# Changes to a minibinder against a DUF1320 family protein

The target is a DUF1320 family protein from an Ignavibacteriota bacterium.

Target sequence: MSSSIDYNYIIQRIPEETISALMTDSVFSDIDEEVIQEFISDADAIVDNAMSLRYIYPYEFTDEILGEKAFKMLRRWKFALVRQMMYARKYDDEEMKEINRQHKDVMTKLERLQKGEIEVAGLAMKHYSPKNLIFSKKNEQVFTNDRLTAYDNRTA

Starting minibinder sequence: SPMTAEEMRARLEALAAEAGPKFQPIAENQWDILDDLAEDGDGADIDYDELYRALERIAAELQ

Modelled complex:
Amino acid sequence: MSSSIDYNYIIQRIPEETISALMTDSVFSDIDEEVIQEFISDADAIVDNAMSLRYIYPYEFTDEILGEKAFKMLRRWKFALVRQMMYARKYDDEEMKEINRQHKDVMTKLERLQKGEIEVAGLAMKHYSPKNLIFSKKNEQVFTNDRLTAYDNRTA
Amino acid sequence: SPMTAEEMRARLEALAAEAGPKFQPIAENQWDILDDLAEDGDGADIDYDELYRALERIAAELQ
């Protein structure tokens, strides 16, 4: 399961004639999929870099159900960013007010995420992930690991 | 019958109202996820009972 989107994700959600209108720059009807891939890569960077402030990256699930839902949320956020990048090729701000609003909503949510005002359940956090429980269990595991380390050191 | 998205939202509101402060940022984020899941064809197979139970566990752990 991926936290990113692909071209198939986009063509399932935007009518093909709209994609053609946005993503062809000539009288040729070929859609410029390479530019779409660049937009996807940019959206990945925006979202995943913001998440990585507080969350382990690459992402680690702490719960399968919640993690899968979190990935669906991340893909929808990335789609809103890519859609805005696609529409901005041909439309001005007045023509794309709702798309710009949805893009701004995603950016606001990323800011709130970085501030800790919202949190994503199901993904491991840098401070409260299973790896950060290793610091609390490091006191337990230091007790256990100290015993194992002491044996290793003595026999070496 | 399976829980609907509307029922899930009502139950999550009740859960958030009873939960401690550490759950509130999680609950706050769930409203958008629920809206997205209700409208998204990718989410058509979502088991809201299962999702609610997972959130209930987290709320209890964060008390």
């Amino acid at each position: 399961m991926s936290s990113s989107i692909d071209y198939n994700y986009i063509i399932q959600r935007i009518p093909e004639e709209t994609i053609s209108a946005l993503m062809t720059d000539s009288v040729f009807s070929d859609i410029d999929e390479e530019v779409i891939q660049e937009f996807i890569s940019d959206a990945d960077a925006i979202v995943d870099n913001a998440m990585s402030l507080r969350y382990i990256y690459p992402y680690e699930f702490t719960d399968e159900i919640l993690g899968e839902k979190a990935f669906k949320m991340l893909r929808r956020w990335k789609f809103a960013l890519v859609r805005q990048m696609m529409y901005a090729r041909k439309y001005d701000d007045e023509e794309m007010k709702e798309i710009n609003r949805q893009h701004k909503d995603v950016m606001t949510k990323l800011e709130r995420l970085q501030k800790g005002e919202i949190e994503v359940a199901g993904l491991a956090m840098k401070h409260y992930s299973p790896k950060n429980l290793i610091f609390s269990k490091k006191n337990e595991q230091v007790f256990t690991n100290d015993r194992l380390t002491a044996y290793d050191n003595r026999t070496a | 019958s399976p829980m609907t998205a509307e029922e899930m939202r009502a139950r999550l509101e009740a859960l958030a109202a009873e939960a401690g402060p550490k759950f509130q940022p999680i609950a706050e984020n769930q409203w958008d996820i629920l809206d997205d899941l209700a409208e998204d064809g990718d989410g058509a197979d979502i088991d809201y009972d299962e999702l609610y139970r997972a959130l209930e566990r987290i709320a209890a752990e964060l008390q």

Every structure and outcome below was computed, so the verdicts reflect predicted interfaces and not measured affinities.

1. N29L was computed to be favorable. In helix 2 of the binder, Asn29 had rested against the target's Ile118 and hydrogen-bonded to the backbone of Glu119. Leucine gave up that bond but packed against the target's Met73, Trp77, Ile118 and Val120. Covering this hydrophobic patch was probably worth more than the polar contact. This mutant replaced the starting design as the template, the best design so far and the basis for further changes.

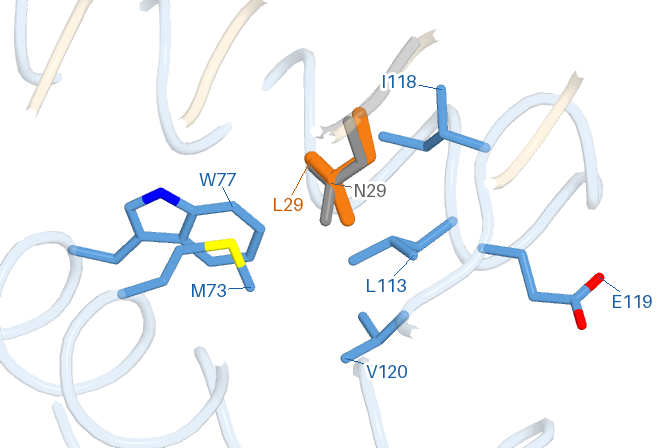
N29L near target Met73, Trp77, Ile118 and Val120, with the old side chain gray, the new one orange and target residues blue. Each close-up shows one of several predicted models, with close polar atoms joined by dashes; the text counts only contacts that most of the models share.

2. I26R underperformed the template in silico. Ile26, in helix 2, lay against the target's Glu119 and Ala121. Arginine kept both contacts and added a salt bridge to Glu119. An exposed ion pair competes with water, and this one may not have made up for losing a compact nonpolar side chain. Ile26 stayed.

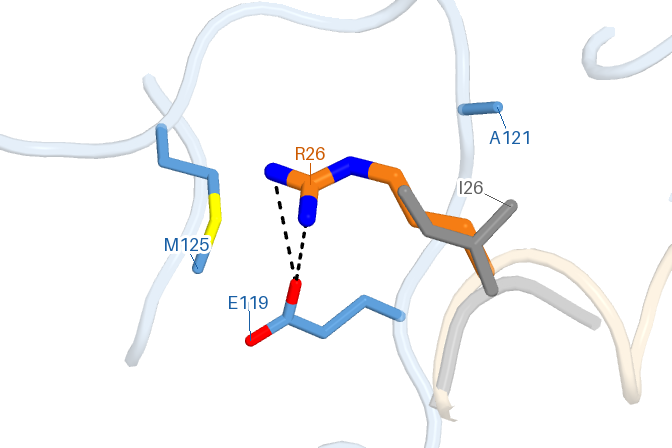
I26R beside target Glu119, Ala121 and Met125.

3. D42I with A44L was strongly disfavored by the calculation. Both positions lie in the loop after the binder's helix 2. In the template, Asp42 had no persistent target contact and Ala44 only grazed the target's Lys72. The mutant could not be placed on the target with confidence, so no new contacts could be read. Hydrophobic side chains may suit this loop poorly, but neither change could be blamed alone, and both were dropped.

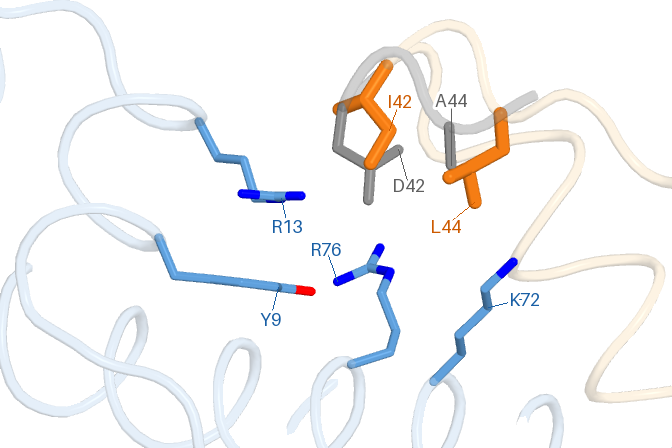
D42I and A44L with target Tyr9, Arg13, Lys72 and Arg76.

4. With A54I, the modelled interface deteriorated sharply. Ala54, in helix 3, sat against the target's Leu66, whereas isoleucine also reached Asp63 and Ile65. More contact need not mean a better fit: a branched side chain may have crowded a space suited to a methyl group. Alanine was retained.

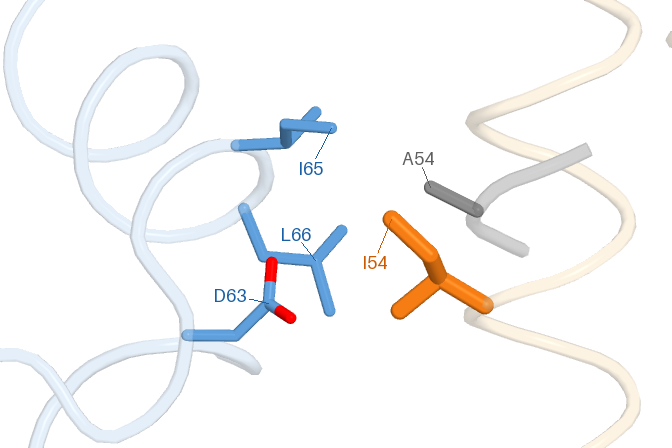
A54I next to target Asp63, Ile65 and Leu66.

5. D36Y outperformed the template in silico. Asp36, in helix 2, had no lasting target contact in that design. Tyrosine packed against the target's Met73, Arg76 and Trp77, hydrogen-bonded to Trp77 and made a backbone hydrogen bond to Arg76, although the binder's Asp32 stopped packing against Lys109. A ring with a polar tip plausibly suited this mixed surface, extending the coverage begun by Leu29. The mutant became the template.

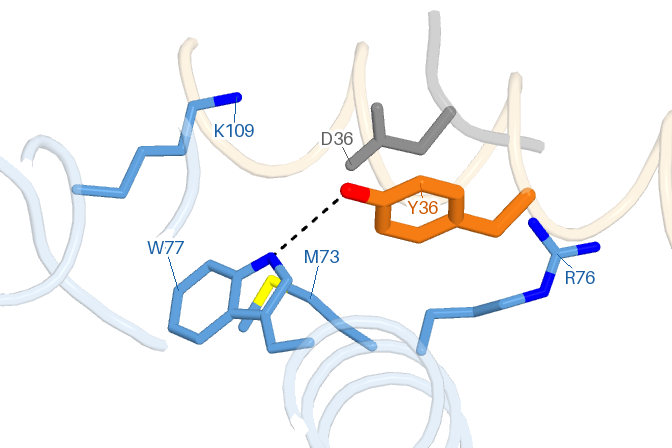
D36Y among target Met73, Arg76, Trp77 and Lys109.

6. D40S was computed to be highly unfavorable. Asp40, at the end of helix 2, formed salt bridges with the target's Arg13 and Arg76, while serine held no stable contact. The binder's Tyr36 also lost its packing on Met73 and its hydrogen bond to Trp77, and Leu37 left Lys72, though Asp32 regained its packing on Lys109. The carboxylate appeared to anchor this end of the helix, and it was kept.

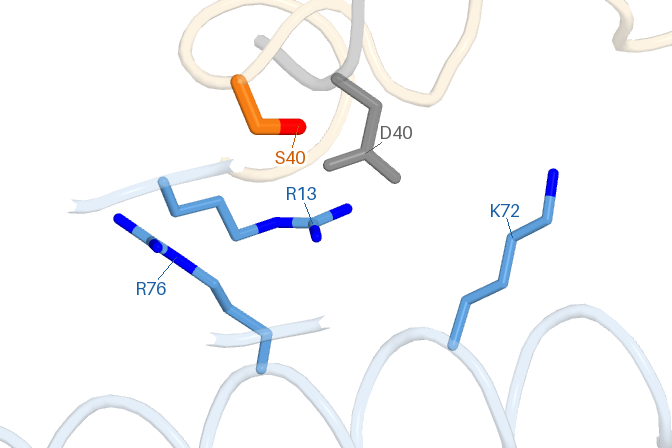
D40S facing target Arg13, Lys72 and Arg76.

7. The calculation disfavored I33M. At this helix 2 position, isoleucine and methionine both touched the target's Lys69 and Met73. The differences lay nearby: the binder's Asp32 gained packing on Lys109, but Tyr36 lost both its packing and its hydrogen bond with Trp77. The longer side chain may have altered how the helix was seated, so hydrophobicity alone seemed insufficient. The template was unchanged.

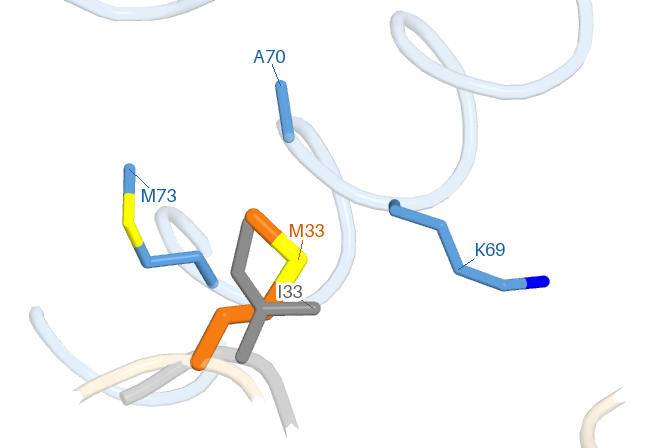
I33M against target Lys69, Ala70 and Met73.

8. With D42E and I58R together, the modelled interface improved. In the binder's loop, Glu42 preserved the salt bridge that Asp42 made with the target's Lys72 in this template. In helix 3, Ile58 had packed on the target's Leu66, and arginine instead paired with Glu119. Both new residues complemented nearby charges, but their contributions could not be separated. Both entered the template.

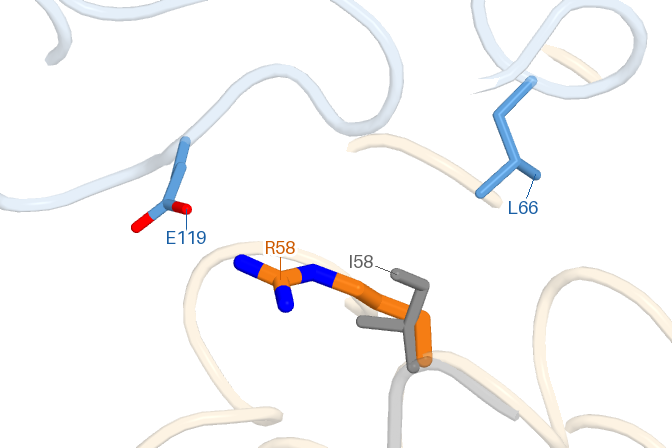
I58R with target Leu66 and Glu119.

9. E6D combined with D40S underperformed in silico. Position 6, in helix 1, made no sustained target contact with either acid. Ser40 again forfeited the salt bridges to the target's Arg13 and Arg76, and the binder's Tyr36 lost its contacts with Met73 and Trp77. Glu42 picked up Arg13, perhaps softening the loss. The earlier result for D40S alone made it the likelier cause, and the pair was discarded.

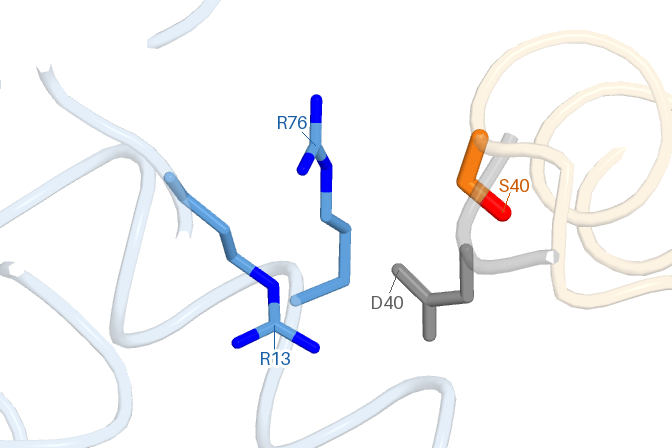
D40S opposite target Arg13 and Arg76.

10. E50R was heavily disfavored by the calculation. Glutamate and arginine both packed on the target's Ile65 from helix 3, and the only contact lost was between the binder's Leu37 and the target's Lys69. That hardly explained so large a drop. Reversing the charge near a lysine-bearing target helix may have been costly. Glu50 remained.

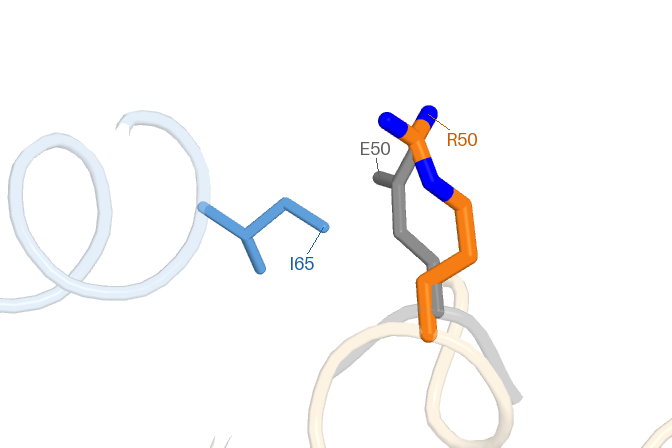
E50R beside target Ile65.

11. The combination of E6D, L37I, A44E and I46T was computed to be favorable. In helix 2, Ile37 packed against the target's Lys69 and Lys72 as leucine had. Positions 6 and 44 had no regular target contact before or after, and loop residue 46 went from none to brushing Lys69. These contacts did not account for the gain, and no single change could be credited. All four were carried forward.

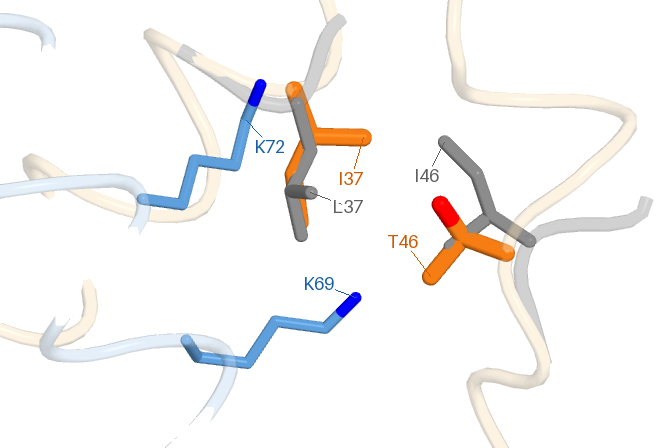
L37I and I46T near target Lys69 and Lys72.

12. When P25Q, E28L, Y36D and R58N were made together, the modelled interface deteriorated. Gln25, early in helix 2, kept proline's contacts with the target's Ile118 and Glu119, adding packing on Glu117 and a hydrogen bond to the Gly116 backbone. Leu28 still touched Ile118 but lacked glutamate's salt bridge to Arg112. Asp36 paired with Arg76 but surrendered tyrosine's contacts with Met73 and Trp77, and Asn58 traded the Glu119 salt bridge for packing on Leu66. The binder's Asp40 also lost Arg13. Removing Tyr36 probably contributed, given its earlier benefit. None of these changes was kept.

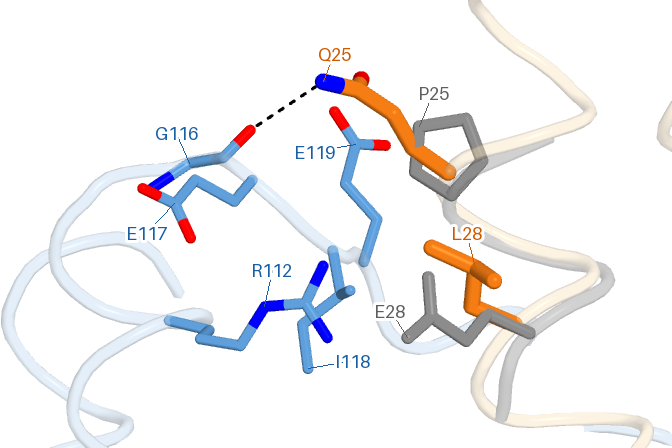
P25Q and E28L with target Arg112, Gly116, Glu117, Ile118 and Glu119.

13. I26H was computed to be unfavorable. Histidine retained isoleucine's packing on the target's Glu119 and Ala121 and added a hydrogen bond to Glu119. Elsewhere, the binder's Pro25 and Leu29 gained packing, but Arg58 lost its salt bridge to Glu119, and Ile37 and Asp40 lost Lys72. As with arginine, a polar link from position 26 seemed a poor exchange for isoleucine, which stayed.

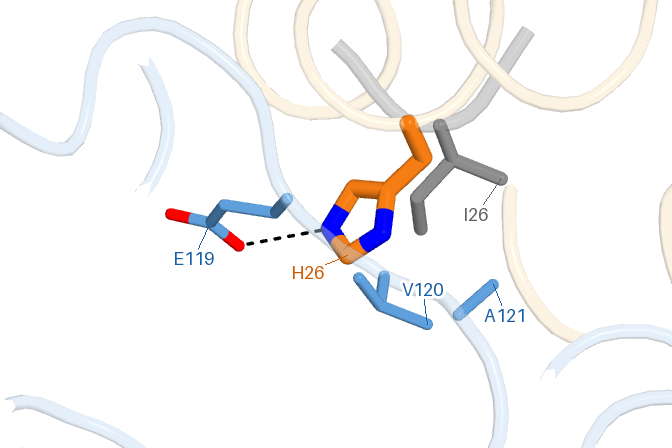
I26H alongside target Glu119, Val120 and Ala121.

14. I33K with E50Q underperformed by a wide margin in silico. Lys33 kept contact with the target's Met73 but lost Lys69, while Gln50 packed on Ile65 as glutamate had. The binder also lost the hydrogen bond from Tyr36 to Trp77, the packing of Ile37 on Lys72 and the salt bridge from Glu39 to Arg76. Both changes made the binder more positive near a basic target helix, so either could have contributed. Neither was adopted.

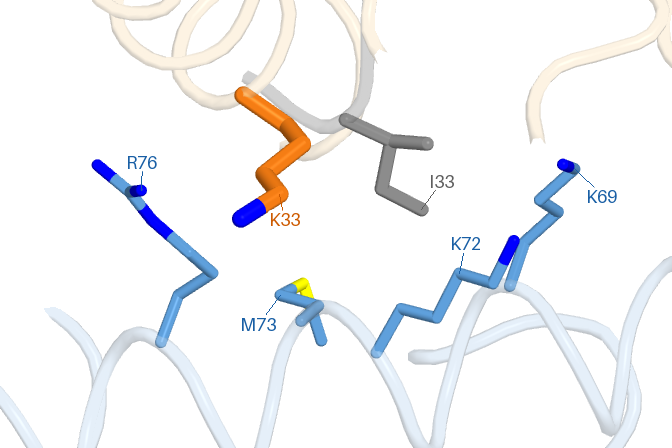
I33K near target Lys69, Lys72, Met73 and Arg76.

15. A17E was computed to be essentially neutral. Neither alanine nor glutamate at this helix 1 position made a steady contact with the target, which probably explained the indifference. The binder's Leu29 gained packing on the target's Trp77, but it had also done so in several disfavored mutants, making that contact a poor guide. The template stood.

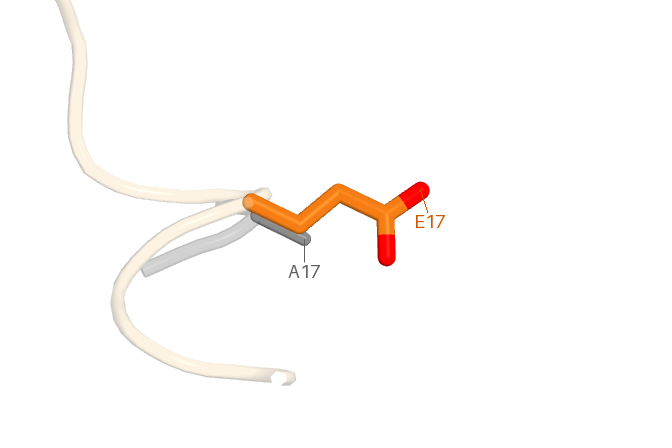
A17E, with no target residue close enough to be drawn.

16. With P25N, the modelled interface was about as good as before. Asparagine packed on the target's Glu117 instead of Ile118, and the binder's Ile26 lost contact with Ala121. The main-chain hydrogen bond between residue 25 and the target's Glu119 survived, as it had with glutamine. A bond between backbones needs no particular side chain, which may explain the tolerance. Pro25 was left in place.

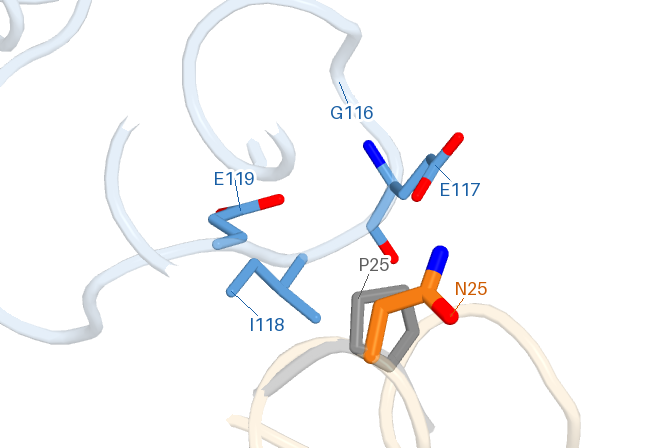
P25N beside target Gly116, Glu117, Ile118 and Glu119.

17. The calculation strongly disfavored the set I26N, I33Y, E39Y and D40Y, all in helix 2. Asn26 exchanged packing on the target's Glu119 and Ala121 for a hydrogen bond to Glu119, and Tyr33 kept Met73 but lost Lys69. Glu39 had paired with Arg76, and Asp40 with Arg13, Lys72 and Arg76. The binder shifted on the target, leaving Tyr39 barely in reach of Glu98 and Tyr40 hydrogen-bonded to Glu98, Arg101 and Gln102. Losing the acidic anchor may have let it slide, although no change was isolated. All were rejected.

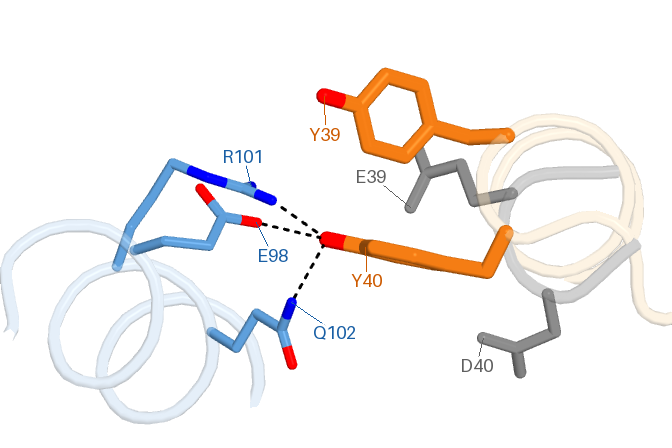
D40Y and E39Y with target Glu98, Arg101 and Gln102, the old binder overlaid on the new pose.

18. R58S performed about the same as the template in silico. Serine gave up arginine's salt bridge to the target's Glu119 and only skimmed Leu66. That bridge therefore appeared dispensable, a reason for caution in crediting it for the gain in mutant 8. Arg58 was retained.

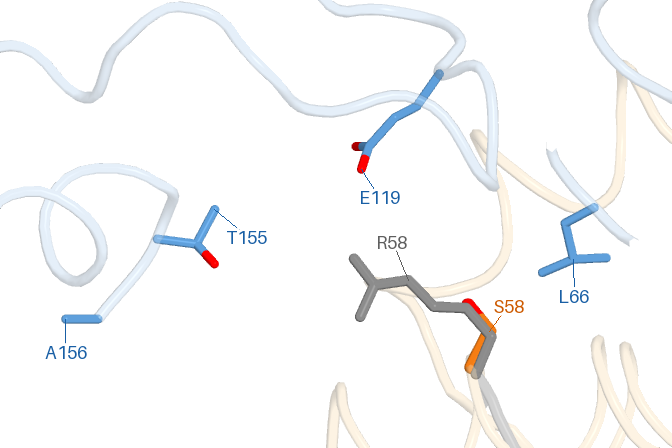
R58S with target Leu66, Glu119, Thr155 and Ala156.

The best design overall was mutant 11, carrying E6D, N29L, D36Y, L37I, D42E, A44E, I46T and I58R. It far outperformed the starting design in silico, and its interface was predicted with confidence.

Final minibinder sequence: SPMTADEMRARLEALAAEAGPKFQPIAELQWDILDYIAEDGEGEDTDYDELYRALERRAAELQ

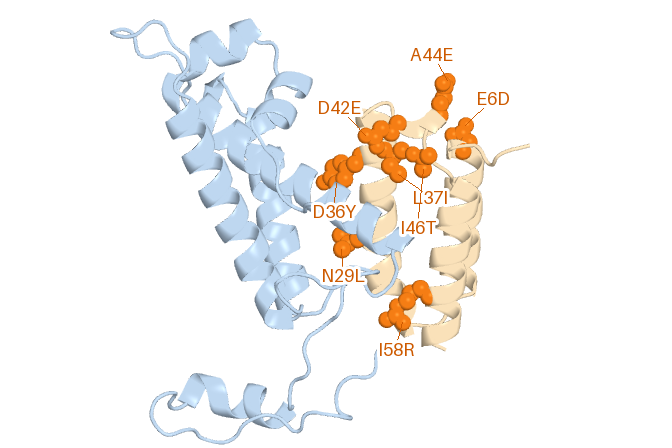
The final complex, with the target pale blue, the binder pale orange and side chains that differ from the start as orange spheres.

Against this target, the predictions favor a binder whose helix 2 carries a hydrophobic center flanked by acids. Leucine at 29 and tyrosine at 36 covered the target's patch around Met73, Trp77 and Ile118, and each helped on its own. Isoleucine was preferred at 26 and 33, while isoleucine or leucine at 37 lay against the target's Lys69 and Lys72. Aspartate at 40, facing the target's Arg13, Lys72 and Arg76, was the best-supported charged contact. Acids at 28, 32, 39 and 42 also met basic target residues, though their individual worth was not established.

In helix 3, the predictions favor a small alanine at 54 and glutamate at 50, beside the target's Ile65 and Leu66, with some latitude at 58 and at positions 17 and 25 elsewhere in the binder. They argue against removing the charge at 40, reversing it at 50, adding bulk at 54, placing polar side chains at 26 or making loop positions 42 and 44 hydrophobic together.